# Shaping a minibinder for a bacterial DUF4469 protein

The target is a bacterial protein containing a DUF4469 domain. Its binding site combines strands, loops and a short helical stretch, with hydrophobic side chains lying among polar and charged ones.

Target sequence: MATLKTNIAEKQIALADRTGLATVPQLAAIHTGAGVHVATAEFTMPASVAAGDLIAICNVPCGARVLPQLSYIASEGVGTLQLTVGTQDAADAYSASLTVTAAGTYQLAKGSQAVSIKPMDSTTMLYAKVGGTPAVTAGKKLVFSIAYGIQ

Starting binder, 91 residues: GVREIAYEVLRRMERELRAAGNYRALRRLRRVRYYLEYDEEEYEDYEEYEEDREIARLFRLVMRYLEQRRGLFSASQIYYQLLNFLYDFFN

Co-folded model of the target and the binder:
């Protein structure tokens, strides 16, 4: 199992490592804003991926509610794979397995209602988990558009 | 606006649930409607209704998203976005 990263997740992890700070100005502004935010995270496909691999998408701040109904995955034609969307503890909380085949937009499927309706207890990294028998094209992109809001 | 469309969607869902005889879901949907009529600061905190309160909070966020971006959506798109949301929770 490998943990891969979107552009946003890579920056968030690297900044946290470099500073030792969980609250940078950019993240703090996201936490204090009422309303709905959309994070657009880009993932460049490597030469191959395996079932069980994780793609770190982005942090969702404490108190925020993910809105799977307003969220999607866009493929540039990365090939064929299955993806769930969730947390490390509940891999399909925000989307049951999506079968990505052609280039296009894939609406998040129904996830776990028991988890998905509740706000985050803490700032939490979202992951896409690879499934199926992936057959991918290097260099093509997946774009994760994740909507979430704070009351 | 989006609020008026949301109430139209709720009325449609109530009709569908009543026609299907799904009175448990109908009562839950009416409870969600009740929570939408109140400010979040005024929500009653009855533990037995926690799920319906959370659904109402999510629905309100979807409404806010659509309102913030209403120049980007037709009335029909707003209607079906809200209706599809309710289908996720009430079939």

The binder meets this site with its third and fourth helices. Helix 3 runs across the target's V36, R65, L67, L70 and I117, while helix 4 lies against target residues including Q69, K110 and Q113.

Each round mutates the best design so far, called the reference. All structures and binding effects here are computed, and none has been checked by experiment.

## Along helices 3 and 4

Round 1 makes Q68->R in helix 3, and predicted affinity falls sharply. The original glutamine only grazes the target's G35 and V36, yet with arginine the binder cannot be placed reliably. Such light contact does not explain so large a loss.

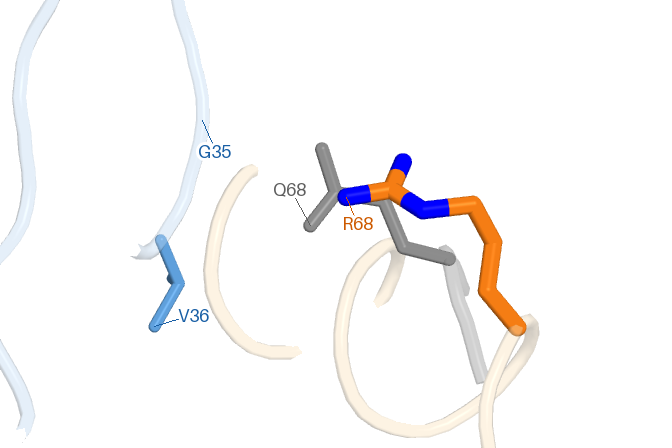
Q68->R beside target G35 and V36, with the old side chain in gray, the new one in orange and target residues in blue. In every panel, a dashed line is a polar contact in that particular model; a bond that most other predictions lack is treated as absent in the text.

Round 2 combines E54->Y/F89->Y, and predicted binding is far weaker. In the reference, E54 on helix 3 forms a salt bridge with target R65 and rests against target I117, while F89 on helix 4 touches target Q113 and I117. No convincing complex emerges for the variant. Losing the negative charge is a plausible cause, but this round cannot separate the two mutations.

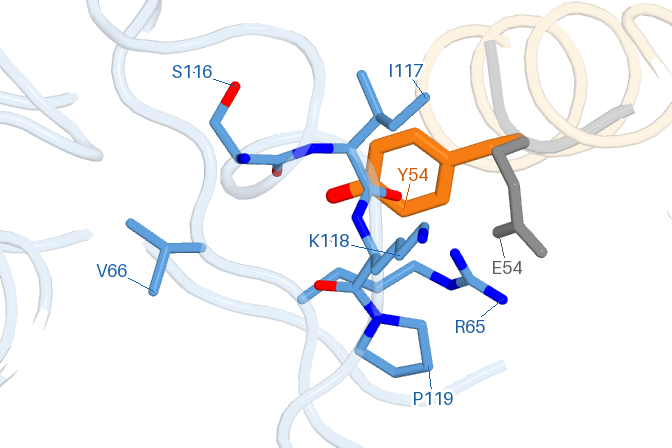
E54->Y, overlaid on the earlier design's pose, near target R65, I117 and K118.

In round 3, R57->Q in helix 3 makes predicted affinity rise. The binder's arginine sits close to target R65, positive charge beside positive charge, and has a backbone hydrogen bond to target Q151. Glutamine still lies against R65 and hydrogen bonds to Q151, although binder D88 loses its hydrogen bond to target Q69. A smaller, neutral amide probably suits this spot better than arginine does. The mutation is carried forward.

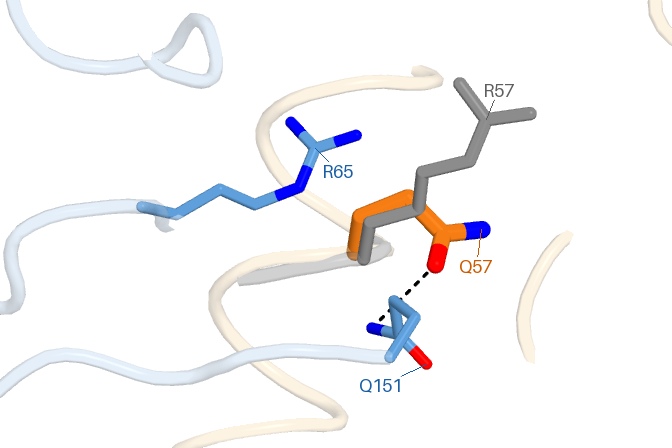
R57->Q with target R65 and Q151.

Round 4 tries L61->W/F89->Y, a pair predicted to be very damaging. Binder L61 sits at the center of the helix 3 interface, among target V36, R65, L67, G149 and Q151. Tryptophan reaches target G35 and I150 but gives up R65, and the new Y89 adds a hydrogen bond to target Q69.

Elsewhere, binder E50 gains a salt bridge with target K118 and binder D88 regains its bond to Q69, while binder Q81 loses its packing against target L70. The bulky tryptophan may shift how the helices sit, though neither mutation is tested alone. New contacts evidently do not guarantee a better prediction.

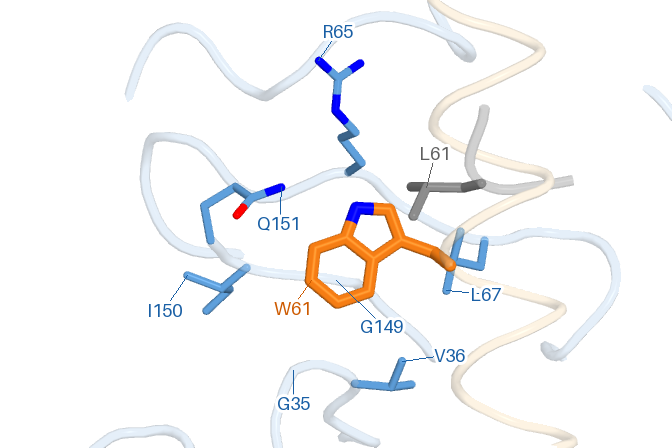
L61->W among target G35, V36, R65, L67, G149, I150 and Q151.

With Q81->W in round 5, the design is much less likely to bind, by the model. Q81 on helix 4 hydrogen bonds to the backbone of target Q69 and leans on target L70. The variant has no dependable docking position, perhaps because a large, rigid ring cannot reproduce the amide's close approach to the target backbone.

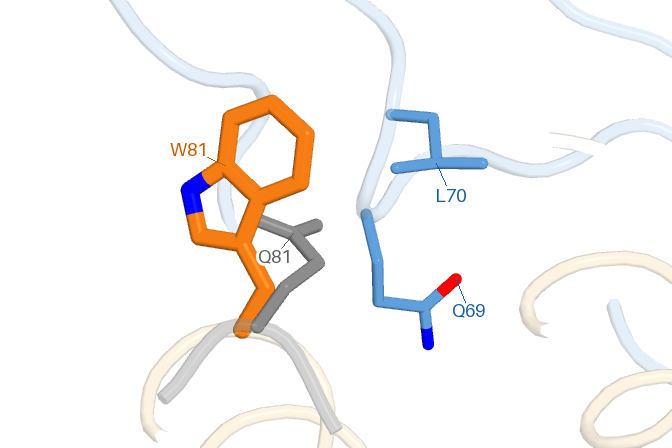
Q81->W next to target Q69 and L70.

Round 6 makes E54->Y on its own, and predicted affinity falls steeply. The binder's placement is again uncertain, so this mutation is enough to produce a loss like that of round 2. Tyrosine could in principle cover target I117, but it offers no negative charge to target R65, which suggests that the salt bridge matters.

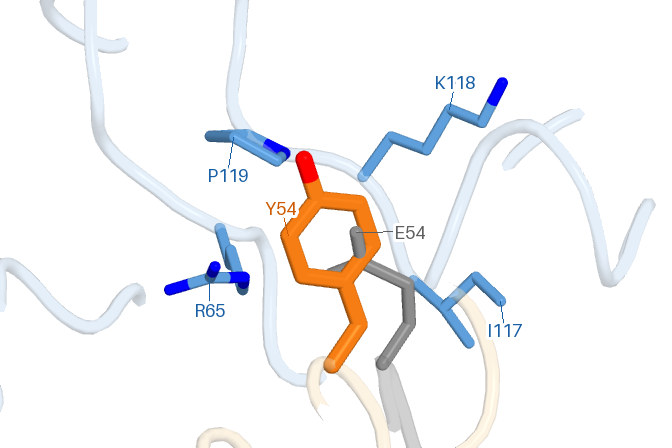
E54->Y with target R65, I117, K118 and P119.

Round 7 pairs R64->M/F85->W and gives much weaker predicted binding. On helix 3, methionine touches target G35 just as arginine does. On helix 4, tryptophan keeps phenylalanine's contact with target Q69 and extends to target L67, and binder D88 recovers its bond to Q69. However, binder V62 and Q81 both come away from target L70, and Q81 loses its hydrogen bond to the target backbone. The larger ring may wedge the surfaces apart, but the methionine could also contribute.

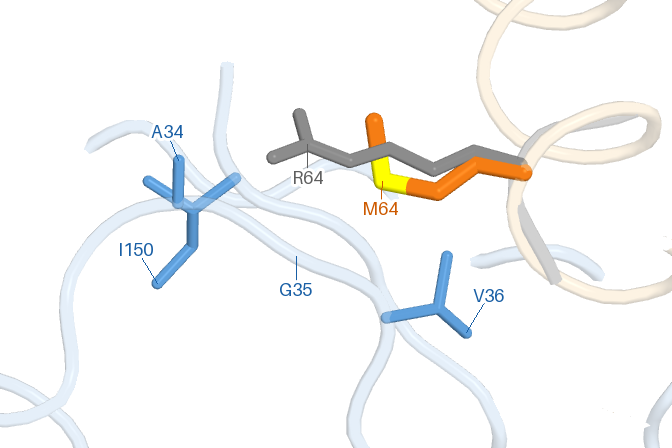
R64->M near target A34, G35, V36 and I150.

## Around target V36, Q69 and L70

Round 8 introduces L66->F/F89->Y, which is predicted to be advantageous. L66 on helix 3 has no consistent contact with the target, whereas phenylalanine reaches the hydrophobic side chain of target L70. Y89 preserves the ring's contacts with target Q113 and I117 and adds a hydrogen bond to target Q69. Binder D88 also bonds to Q69 again, and binder Q68 settles against target G35 and hydrogen bonds to the backbone of target V36.

Either mutation or both may supply the gain, but Y89 can clearly be accommodated, which points toward W61 as the trouble in round 4. Both mutations join R57->Q in the reference.

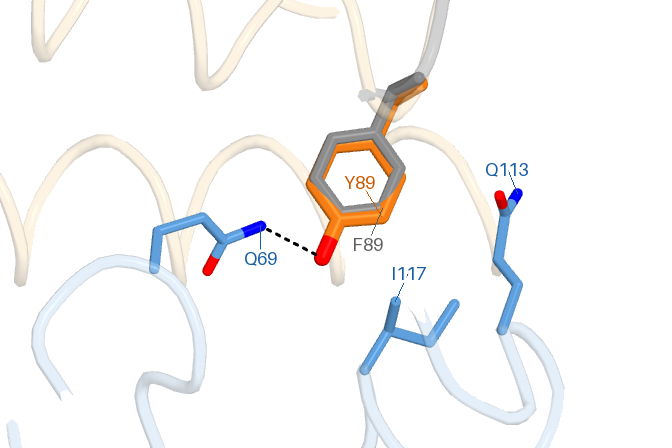
F89->Y with target Q69, Q113 and I117.

Round 9 tests Y65->M in helix 3, and predicted affinity falls a long way. Methionine touches target V36 and L70, as the tyrosine does, but binder R64 loses contact with V36 and binder Q68 with target G35. The broad, rigid ring may support this part of the interface in a way that a flexible chain cannot.

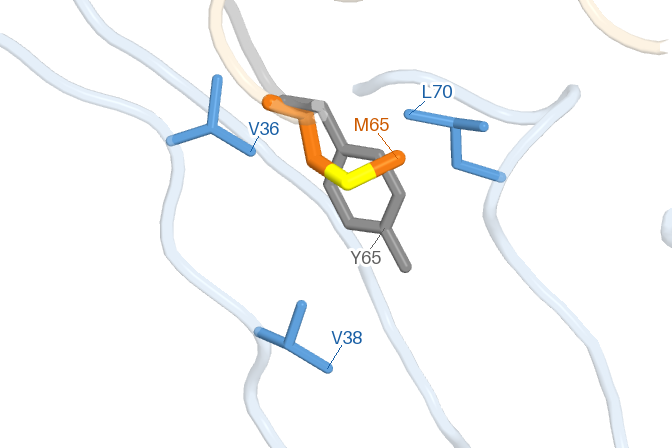
Y65->M beside target V36, V38 and L70.

In round 10, Q57->K/Q68->H leaves predicted binding essentially unchanged. Lysine puts a positive charge back near target R65 and loses glutamine's side-chain hydrogen bond to target Q151, though the backbone bond remains. Histidine trades Q68's contacts with target G35 and V36 for packing on target A34 and a hydrogen bond to its backbone, while binder R64 slips off V36.

The mutations may offset each other, or lysine may be easier to accommodate than arginine. Either way, the model does not rule out a positive charge at position 57. The reference stays.

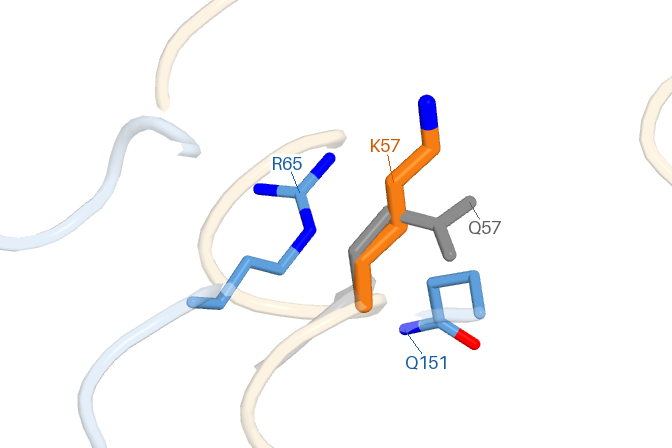
Q57->K alongside target R65 and Q151.

Round 11 brings R60->Y/Y65->L to helix 3, and the model finds the design far less likely to bind. Binder R60 only brushes target Q151, whereas binder Y65 lies on target V36 and L70. The variant yields no trustworthy complex to inspect. Given round 9, removing the ring at position 65 is the likelier cause, although Y60 may share the blame.

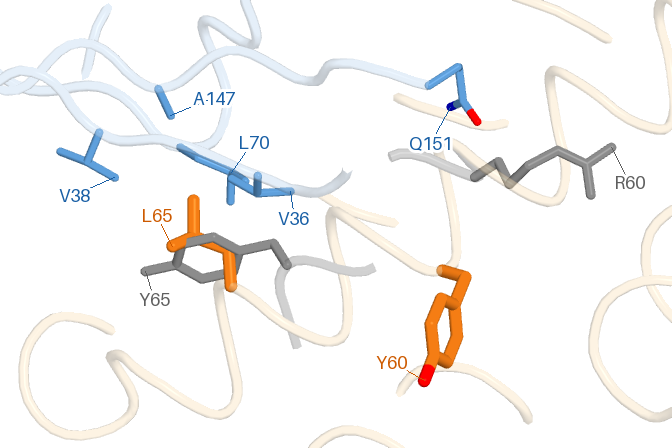
R60->Y/Y65->L with target V36, V38, L70, A147 and Q151.

Round 12's mutation, D88->S in helix 4, is predicted to be tolerated, with no clear gain or loss. Serine keeps both the hydrogen bond to target Q69 and the backbone hydrogen bond to target K110. A small polar group seems sufficient here, even without a charge. The reference retains D88.

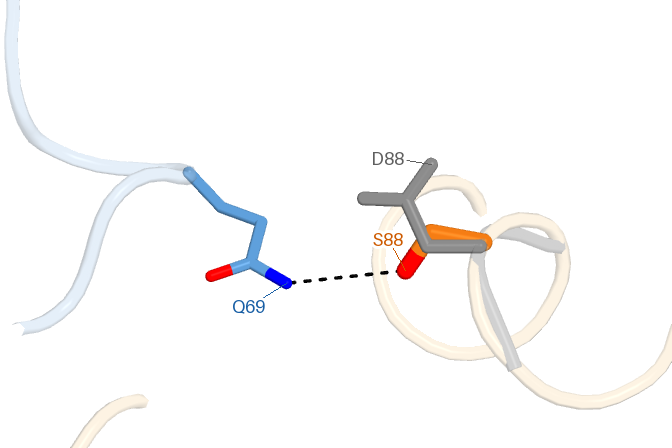
D88->S next to target Q69.

## The helix 3 face around target R65

Round 13 combines E54->D/Y65->R, and predicted binding is far weaker. In the reference, E54 pairs with target R65 and lies against target I117 and K118. Aspartate keeps the charge but has a shorter reach, while arginine at binder position 65 replaces the ring on target V36 and L70 with a charged chain. Either could be costly, and with no reliable bound structure their effects cannot be untangled.

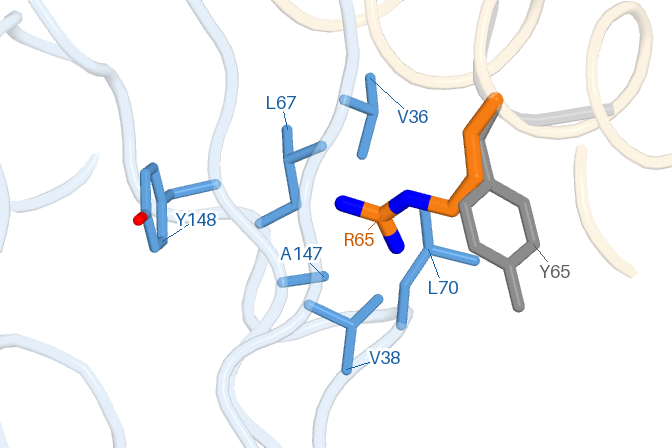
Y65->R, superimposed on the earlier design's pose, near target V36, V38, L67 and L70.

With Q57->A/L61->F in round 14, predicted affinity falls. Alanine still touches target R65 but loses all of glutamine's contacts with target Q151. Phenylalanine keeps leucine's partners and adds target I150. Farther along, binder R64 and Q68 lose their packing on target V36 and G35 respectively, and binder R69 loses its hydrogen bond to the V36 backbone. The cost could come from the missing amide, from a larger residue nudging the helix, or from both.

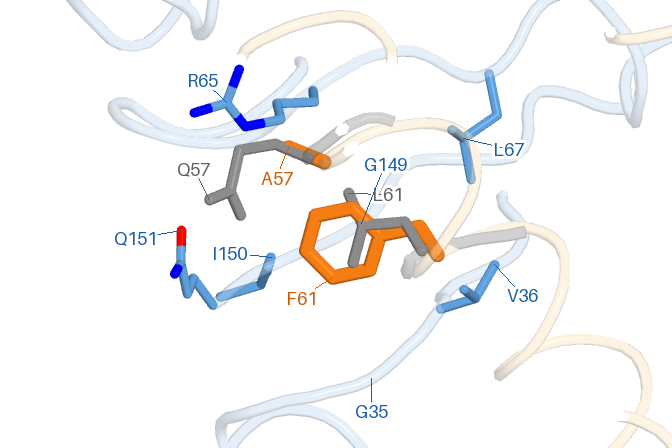
Q57->A/L61->F among target V36, R65, L67, I150 and Q151.

Round 15 makes E54->V, which is predicted to be severely damaging. Short, nonpolar valine cannot replace glutamate's salt bridge with target R65, and the model finds no settled arrangement for the binder. Together with the tyrosine result, this suggests that hydrophobic contact near target I117 is a poor substitute for the charge pair.

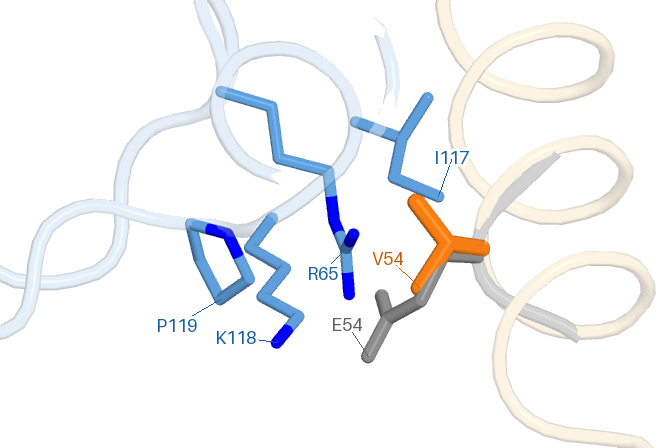
E54->V, laid over the earlier design's pose, with target R65, I117, K118 and P119.

## The interface as a whole

The best design is the reference from round 8, carrying R57->Q/L66->F/F89->Y. Its complex is modeled with confidence, and its predicted binding is far stronger than that of the starting design.

Final sequence: GVREIAYEVLRRMERELRAAGNYRALRRLRRVRYYLEYDEEEYEDYEEYEEDREIAQLFRLVMRYFEQRRGLFSASQIYYQLLNFLYDYFN

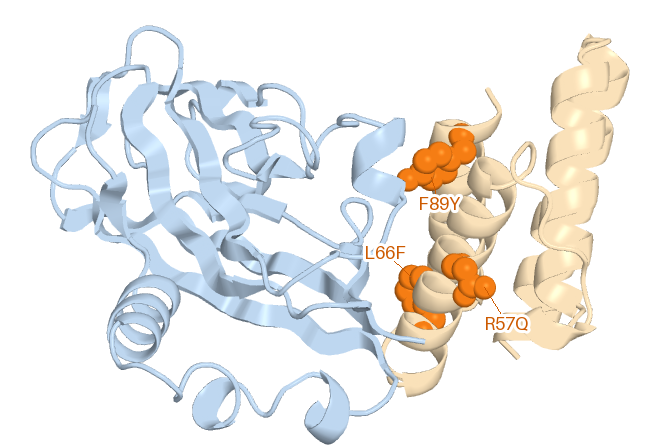
The final complex, with the target in pale blue, the binder in pale orange and the side chains that differ from the start as orange spheres.

The predictions favor a helix 3 that matches both the charged and the hydrophobic parts of this site. That means glutamate at binder position 54 to pair with target R65, leucine at 61 between target V36 and L67, and tyrosine at 65 across target V36 and L70. At 57, glutamine is preferred to arginine and can hydrogen bond to target Q151.

Phenylalanine at 66 and tyrosine at 89 are favored as a pair, adding hydrophobic contact with target L70 and a hydrogen bond to target Q69. On helix 4, the predictions also favor keeping glutamine at 81 against the target backbone, and they accept either aspartate or serine at 88.

They argue against removing the charge at binder position 54, replacing the ring at 65, or placing arginine at 68 or tryptophan at 81. Larger rings at 61 and 85 also look risky, though that evidence comes only from paired mutations.